User: The target is the carrier domain of tyrocidine synthase 3 from Brevibacillus parabrevis.

Target sequence: APRNEWEAKLAAIWESVLGVEPIGVHDHFFELGGHSLKAMHVISLLQRSFQVDVPLKVLFESPTIAGLAPLVAAAR

Starting nanobody, numbered sequentially along the chain: QVQLQESGGGLVQAGGSLRLSCAASGNIFNILELGWYRQAPGKEREFVASIIMGRYINYADSVKGRFTISRDNAKNTVYLQMNSLKPEDTAVYYCAVLVFDDDDPWYQEFYWGQGTQVTVSS

Co-folded model of the target and the binder:
């Protein structure tokens, strides 16, 4: 379960993009069926919904909500 | 710049098999994803299968159990083995690669092949 505001926001985005719920904060994006086009959609939603710009590569390198949340929070 | 060359498409009867190949050449350092997409007439291009960071393999639900993606690292070639083909698999199949740059974290580029026609007759 999400443990803070950014984990909750990321869980909602991932659930929308992957079509899977619930998503645990340690679940792996690419093990849940993610691929590059879905990853681009996640990055786009972060930009549009929360005005956060994160390089696409970061999702590939930190592919869990728990790992990604602090990076997204720092990029604000 | 990346060049992708696809081969292996053709006409096959339902229940048959085809093997698609895609050779990647050029500046192919730092591949994040290498895979296959397809586009049927009148439809949007859809995901088929990919190998992500040389490790994770994902398939569209419609092809799971029938298609197998594999890679020959020595040749930078990806393959799609398509078994138990159905008329619904008829489409142009595109090889695609996503690359990144270690020196510019904002650089990502998605390259597509020209596509190869797969036609499955009933």
């Amino acid at each position: 379960a999400p443990r803070n505001e950014w984990e909750a926001k990321l869980a909602a985005i991932w659930e929308s993009v992957l079509g899977v719920e619930p998503i645990g904060v340690h679940d792996h994006f690419f093990e849940l069926g993610g691929h590059s086009l879905k990853a681009m959609h996640v990055i786009s939603l972060l930009q549009r919904s929360f005005q956060v710009d994160v390089p696409l590569k970061v999702l590939f390198e930190s592919p869990t909500i728990a790992g990604l949340a602090p990076l997204v929070a720092a990029a604000r | 710049q990346v060049q992708l060359q696809e081969s292996g498409g053709g006409l096959v009867q339902a229940g048959g098999s085809l093997r698609l190949s895609c050779a990647a050449s050029g500046n192919i350092f730092n591949i994040l994803e290498l895979g296959w997409y397809r586009q049927a007439p009148g439809k949007e291009r859809e995901f088929v299968a990919s190998i992500i960071m040389g490790r994770y393999i994902n398939y569209a639900d419609s092809v799971k159990g029938r298609f197998t993606i594999s890679r020959d690292n020595a040749k930078n070639t990806v393959y799609l083995q398509m078994n138990s083909l159905k008329p619904e698999d008829t489409a142009v199949y595109y090889c695609a690669v996503l690359v990144f740059d270690d020196d510019d974290p904002w650089y990502q580029e998605f390259y597509w092949g020209q596509g190869t026609q797969v036609t499955v007759s009933s």

Expert: All structures and outcomes here are computed by a prediction model, with nothing measured in a lab.

User: What does Ile52Val do in the binder's CDR2?

Expert: Predicted binding is unchanged. Ile52 rests against the target's Phe30, His35 and Phe60. Valine, one carbon smaller, keeps both phenylalanines but loses His35, and the binder's framework Tyr37 loses its hydrogen bond to target Ser36. The remaining hydrophobic contacts seem sufficient. The starting sequence stays as the working design.

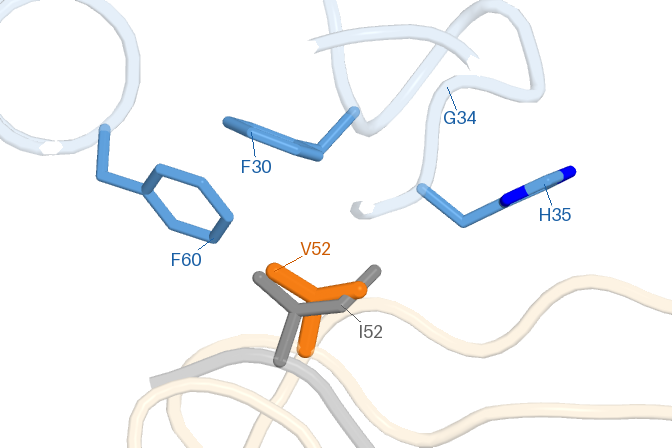
Ile52Val, with the old side chain in gray, the new one in orange, and target Phe30, Gly34, His35 and Phe60 in blue. The close-ups each come from a single predicted structure, whose polar contacts are dashed; a bond that most other predictions lack is treated as absent in the text.

User: What about Phe110Tyr in CDR3?

Expert: This variant scores level with the working design. Phe110 lies against the target's Ser36, Leu37 and Met40. Tyrosine keeps the latter two contacts and hydrogen bonds to Ser36. That bond may only repay the cost of taking a hydroxyl out of water, and the swap is not kept.

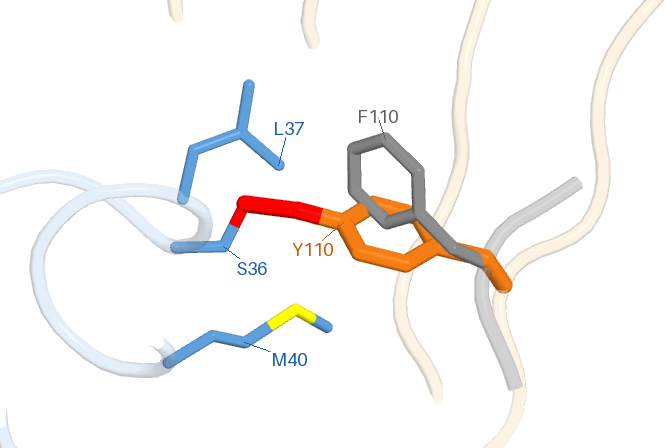
Phe110Tyr beside target Ser36, Leu37 and Met40.

User: How does Leu32Tyr + Ile52Trp fare?

Expert: Predicted affinity is about the same, so neither swap is carried forward. In CDR1, Leu32 sits against target Phe60, whereas tyrosine only grazes Lys57, Phe60 and Glu61. Trp52 keeps the target's Phe30 and Phe60 and trades His35 for His28. Elsewhere, binder Met53 leaves Phe60, binder Phe100 gains target Leu56 and Phe60, and the backbone of binder Asp101 hydrogen bonds to Lys57. These shifts appear to balance.

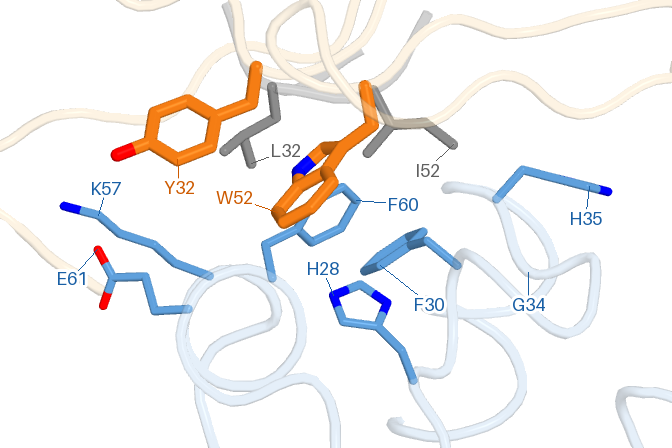
Leu32Tyr + Ile52Trp among target residues including His28, Phe30, His35 and Phe60.

User: And Leu98Ala in CDR3?

Expert: Predicted binding is reduced. Leu98 nestles against the target's Leu56 and Phe60. With alanine, the binder cannot be placed reliably, so there are no new contacts to interpret. A methyl group is probably too small to cover that hydrophobic pair, and leucine stays.

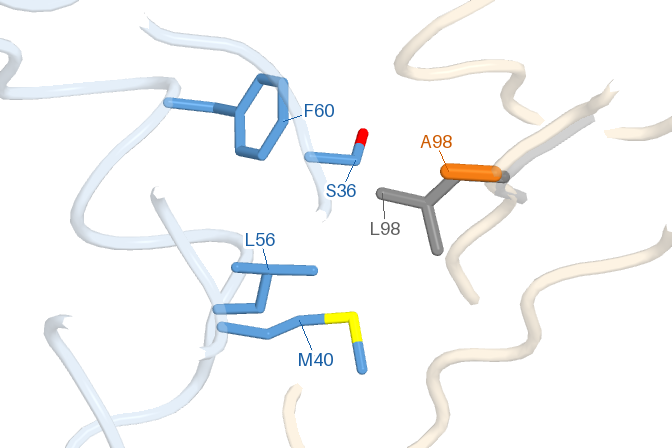
Leu98Ala with target Ser36, Met40, Leu56 and Phe60.

User: What happens with Asn58Leu + Phe110Leu?

Expert: The pair scores about the same as the working design and is set aside. In CDR2, Asn58 hydrogen bonds to the backbone of target Phe30 and Gly34 and touches Gly33; leucine keeps only the Gly33 contact. Leu110 holds target Met40 but loses Ser36 and Leu37. Binder Tyr37 moves its hydrogen bond from target Ser36 to His35, while binder Tyr56 and Pro105 lose target Glu31 and Pro55, respectively. The contacts do not explain why these losses cost so little.

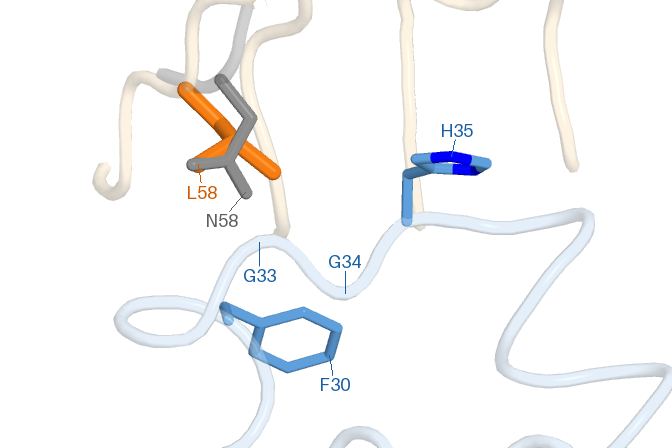
The Asn58Leu swap near target Phe30, Gly33, Gly34 and His35.

User: What does Ile52Trp do by itself?

Expert: Predicted affinity is lower, so isoleucine stays. Where Ile52 fits against the target's Phe30, His35 and Phe60, the tryptophan variant yields no dependable binding geometry. The large ring may be hard to accommodate. Since it is tolerated alongside Leu32Tyr, though, any crowding seems to depend on how the neighboring loops settle.

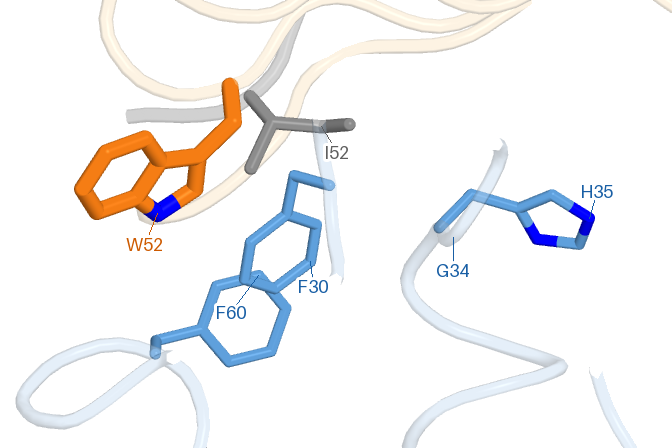
Ile52Trp with target Phe30, Gly34, His35 and Phe60.

User: How about Asp101Ser in CDR3?

Expert: It leaves predicted binding unchanged and is not adopted. Both aspartate and serine merely brush target Lys57. Binder Asp102 loses its salt bridge to that lysine, and binder Pro105 comes away from target Pro55, which suggests that neither contact is essential.

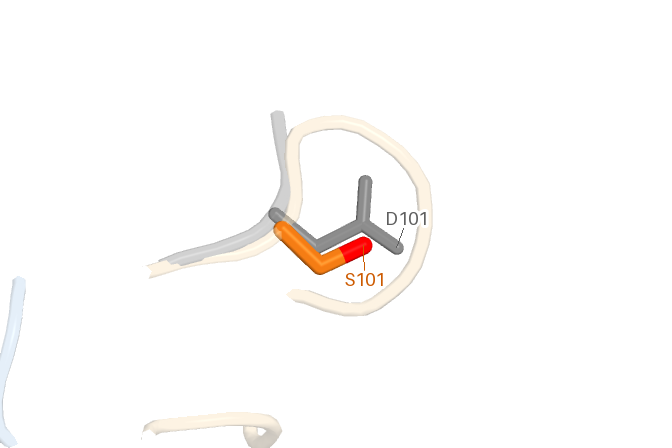
Asp101Ser, with no target residue near enough to be drawn.

User: And Asn58Leu alone?

Expert: Predicted affinity holds steady, and the working design keeps asparagine. Leucine gives up the two hydrogen bonds to the target backbone and leans on target Phe30 and His35. Binder Tyr37 again switches from Ser36 to His35, binder Glu33 loses His35, and binder Tyr56 loses target Glu31. New nonpolar contact may compensate for the missing bonds.

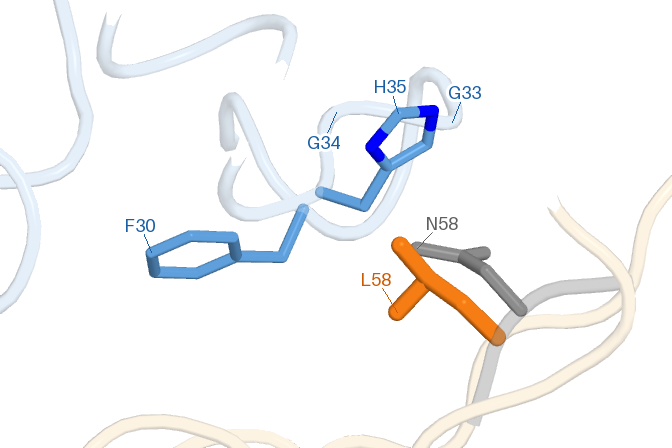
Asn58Leu beside target Phe30, Gly33, Gly34 and His35.

User: What comes of Asp101Tyr + Pro105Asp?

Expert: This variant scores on a par with the working design, so both swaps are dropped. Tyr101, like the aspartate, hardly reaches target Lys57. Asp105 keeps proline's contact with target Pro55 and forms a salt bridge to Lys57, while binder Asp102 loses its own. The lysine exchanges one acidic partner for another, plausibly for no net gain.

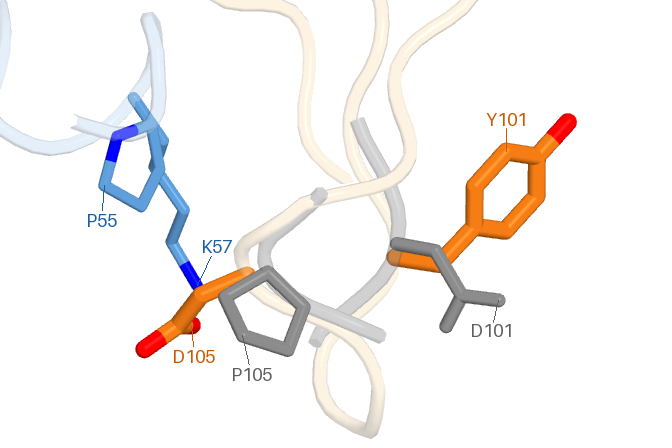
Asp101Tyr + Pro105Asp with target Pro55 and Lys57.

User: What does Glu33Ala do in CDR1?

Expert: Predicted binding is unchanged. Glu33 lies against the target's His35 and Ser36 and hydrogen bonds to both the side chain and backbone of that serine. Alanine only skims Ser36 and Phe60. Binder Tyr37 also loses its bond to Ser36 and binder Leu32 leaves Phe60, but binder Phe100 gains target Leu56 and Phe60. That gain may offset the losses, or the polar bonds may be worth little. Glutamate is retained.

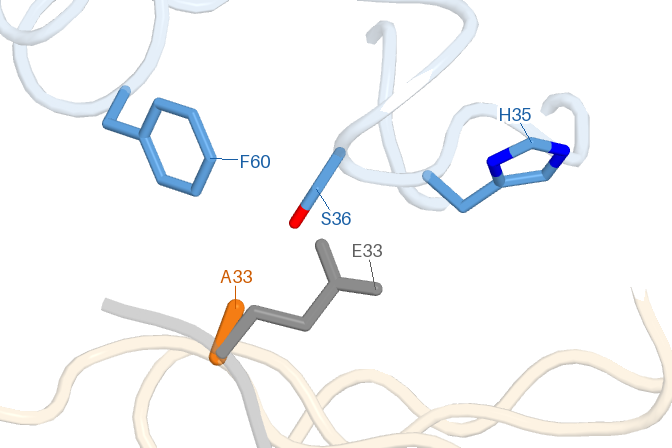
Glu33Ala near target His35, Ser36 and Phe60.

User: How does Tyr56Trp in CDR2 compare?

Expert: It ties with the working design and is not kept. Tyr56 covers the target's His28, Phe30 and Glu31 and hydrogen bonds to His28. Tryptophan covers the same three without the bond, while binder Pro105 loses target Pro55. An aromatic face seems to matter more here than the hydroxyl.

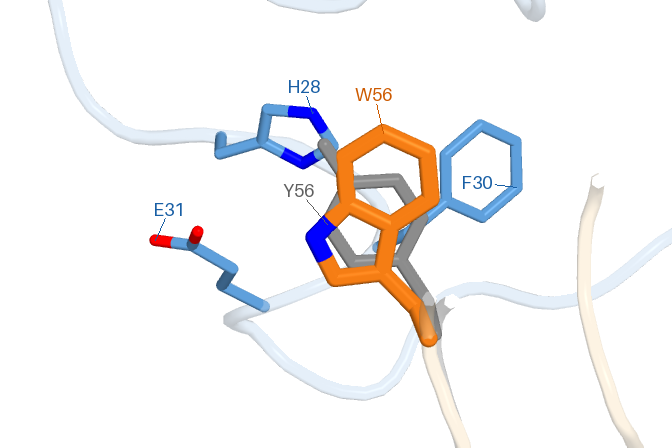
Tyr56Trp with target His28, Phe30 and Glu31.

User: And Phe110Gln?

Expert: There is no real change in predicted affinity, so phenylalanine stays. Glutamine keeps target Met40, loses Leu37 and hydrogen bonds to Ser36. Phenylalanine, tyrosine, leucine and glutamine all reach Met40 from this position, so a ring appears optional.

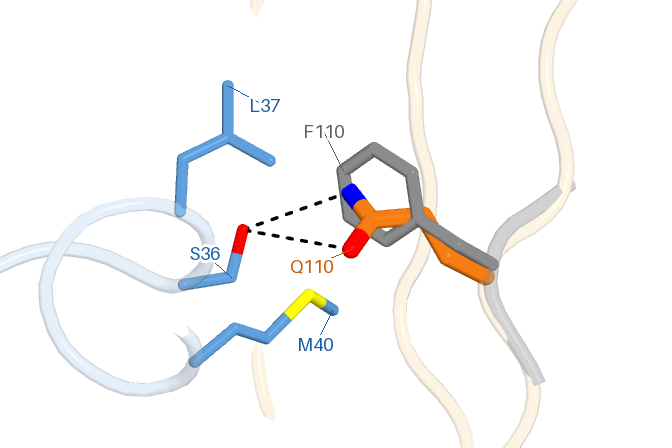
Phe110Gln beside target Ser36, Leu37 and Met40.

User: What about Gln108Phe in CDR3?

Expert: Predicted binding is improved, and this variant becomes the working design. Gln108 touches only target Leu56, whereas phenylalanine spans Leu56 and Met40. Binder Phe100 also settles onto target Leu56 and Phe60. Those Phe100 contacts arise in earlier variants without a net benefit, so the likelier cause is the new ring, which suits two greasy side chains better than a polar amide does.

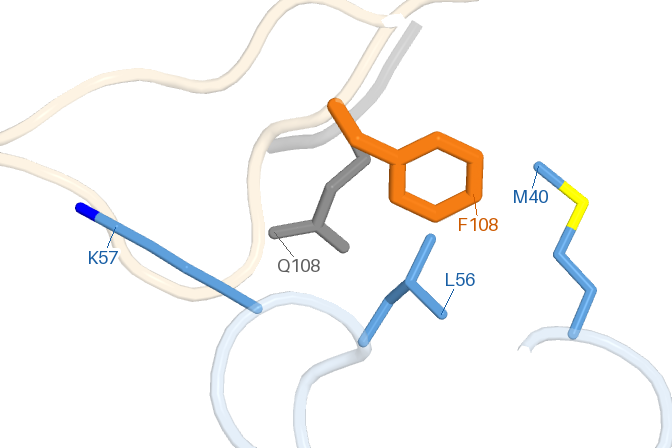
Gln108Phe with target Met40, Leu56 and Lys57.

User: What does Trp106Arg do in the same loop?

Expert: It scores below the working design, and tryptophan stays. Trp106 lies across the target's Asp53, Val54 and Pro55, while arginine makes only glancing contact with Pro55. Despite its positive charge, it forms no salt bridge with Asp53 in the model. This stretch of target loop seems to prefer a broad, flat ring to a flexible charged chain.

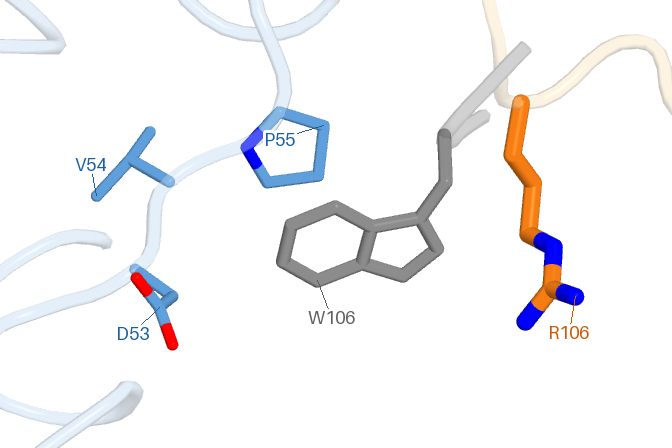
Trp106Arg near target Asp53, Val54 and Pro55.

User: How about Tyr56Gly?

Expert: Predicted affinity is lower, so the swap is rejected. Lacking a side chain, glycine keeps none of tyrosine's contacts with target His28, Phe30 and Glu31. Binder Ile52 also loses target His35, and binder Met53 loses Phe30 and Phe60. Binder Arg55 gains hydrogen bonds to the backbone of target Phe60 and Glu61 and touches Pro63, apparently without making up the difference. Given that tryptophan is tolerated, a ring here probably both covers the target and steadies CDR2.

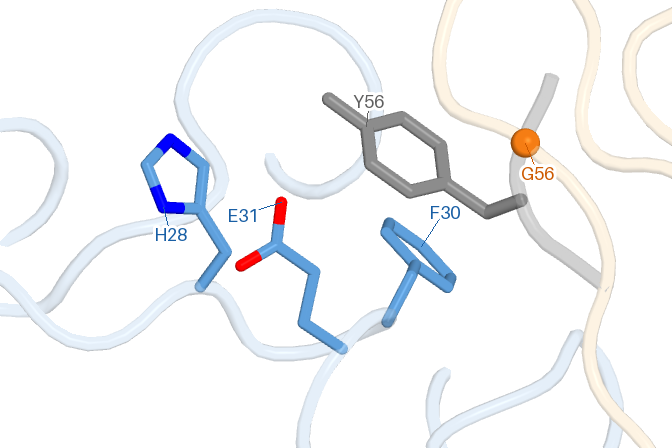
Tyr56Gly with target His28, Phe30 and Glu31.

User: What happens with Leu32Tyr as a single swap?

Expert: This variant scores above the working design and replaces it, so Tyr32 joins Phe108. In the Phe108 background, Leu32 has no consistent contact with the target, whereas tyrosine rests against target Phe60. The longer aromatic side chain plausibly closes a gap. It only grazes Phe60 in the earlier pairing with Trp52, so its value may depend on its neighbors.

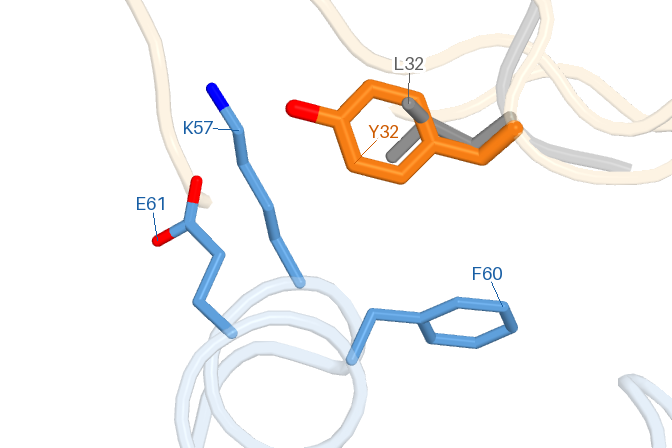
Leu32Tyr beside target Lys57, Phe60 and Glu61.

User: And Ile52Val + Asn58Ser?

Expert: Predicted affinity is higher, and both swaps enter the working design. Val52 keeps all of isoleucine's target partners: Phe30, His35 and Phe60. Ser58 hydrogen bonds to the target backbone at Gly33 and Gly34, where asparagine uses Phe30 and Gly34. Two smaller side chains may let CDR2 sit more comfortably against this glycine turn. Neither can take the credit, since valine alone is neutral in the starting background and serine is never tried separately.

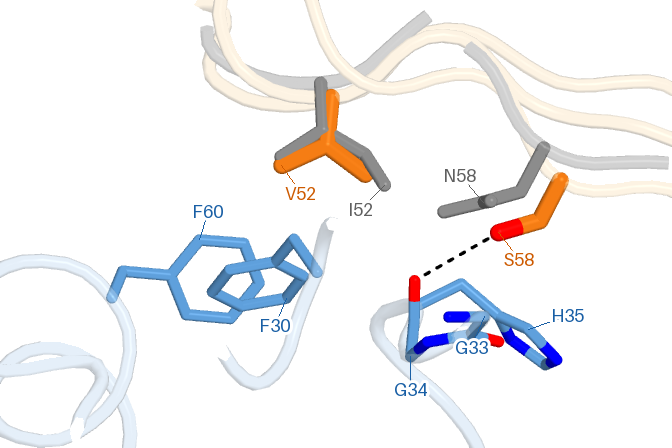
Ile52Val + Asn58Ser with target Phe30, Gly33, Gly34, His35 and Phe60.

User: What does Phe108Tyr do?

Expert: Predicted binding is unchanged, and phenylalanine stays. Both rings lie against the target's Met40 and Leu56, and the added hydroxyl gains no hydrogen bond to the target. This fits the idea that the ring supplies the useful contact.

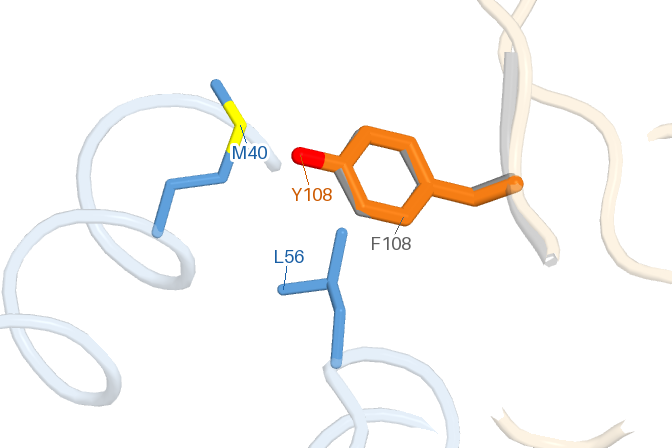
Phe108Tyr near target Met40 and Leu56.

User: Which design is best overall?

Expert: It is the one carrying Leu32Tyr + Ile52Val + Asn58Ser + Gln108Phe. It scores far above the starting nanobody, although its interface is predicted with only moderate confidence.

Its sequence is: QVQLQESGGGLVQAGGSLRLSCAASGNIFNIYELGWYRQAPGKEREFVASIVMGRYISYADSVKGRFTISRDNAKNTVYLQMNSLKPEDTAVYYCAVLVFDDDDPWYFEFYWGQGTQVTVSS

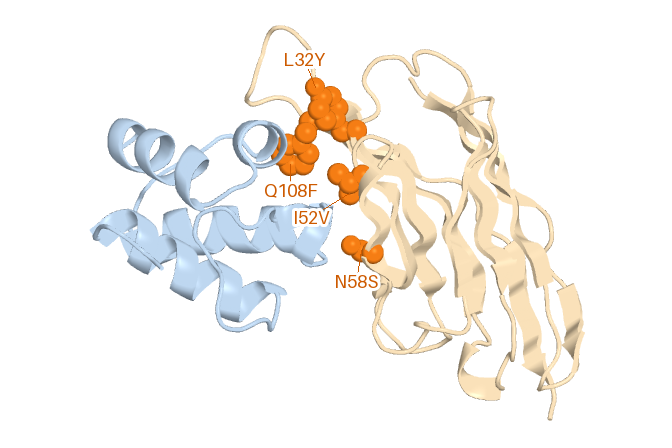
The whole final complex, with the target in pale blue, the binder in pale orange and the side chains that differ from the start as orange spheres.

User: What does this target want from a binder?

Expert: The predictions favor hydrophobic cover over the target's Met40, Leu56 and Phe60. The binder supplies it with leucine at 98, phenylalanine or tyrosine at 108 and tyrosine at 32, supported by Phe100. They also favor two further aromatic contacts: tryptophan at binder position 106 across target Asp53 to Pro55, and tyrosine or tryptophan at 56 against target His28, Phe30 and Glu31. Around the target's Gly33 to His35, the preferred combination is compact, with valine at 52 for packing and serine at 58 for hydrogen bonds to the backbone.

The predictions argue against cutting binder position 98 to alanine or 56 to glycine, putting arginine at 106, or placing tryptophan at 52 on its own. Positions 33, 101, 105 and 110 tolerate the swaps tried, but new hydrogen bonds to target Ser36 or a different salt bridge to Lys57 bring no predicted gain.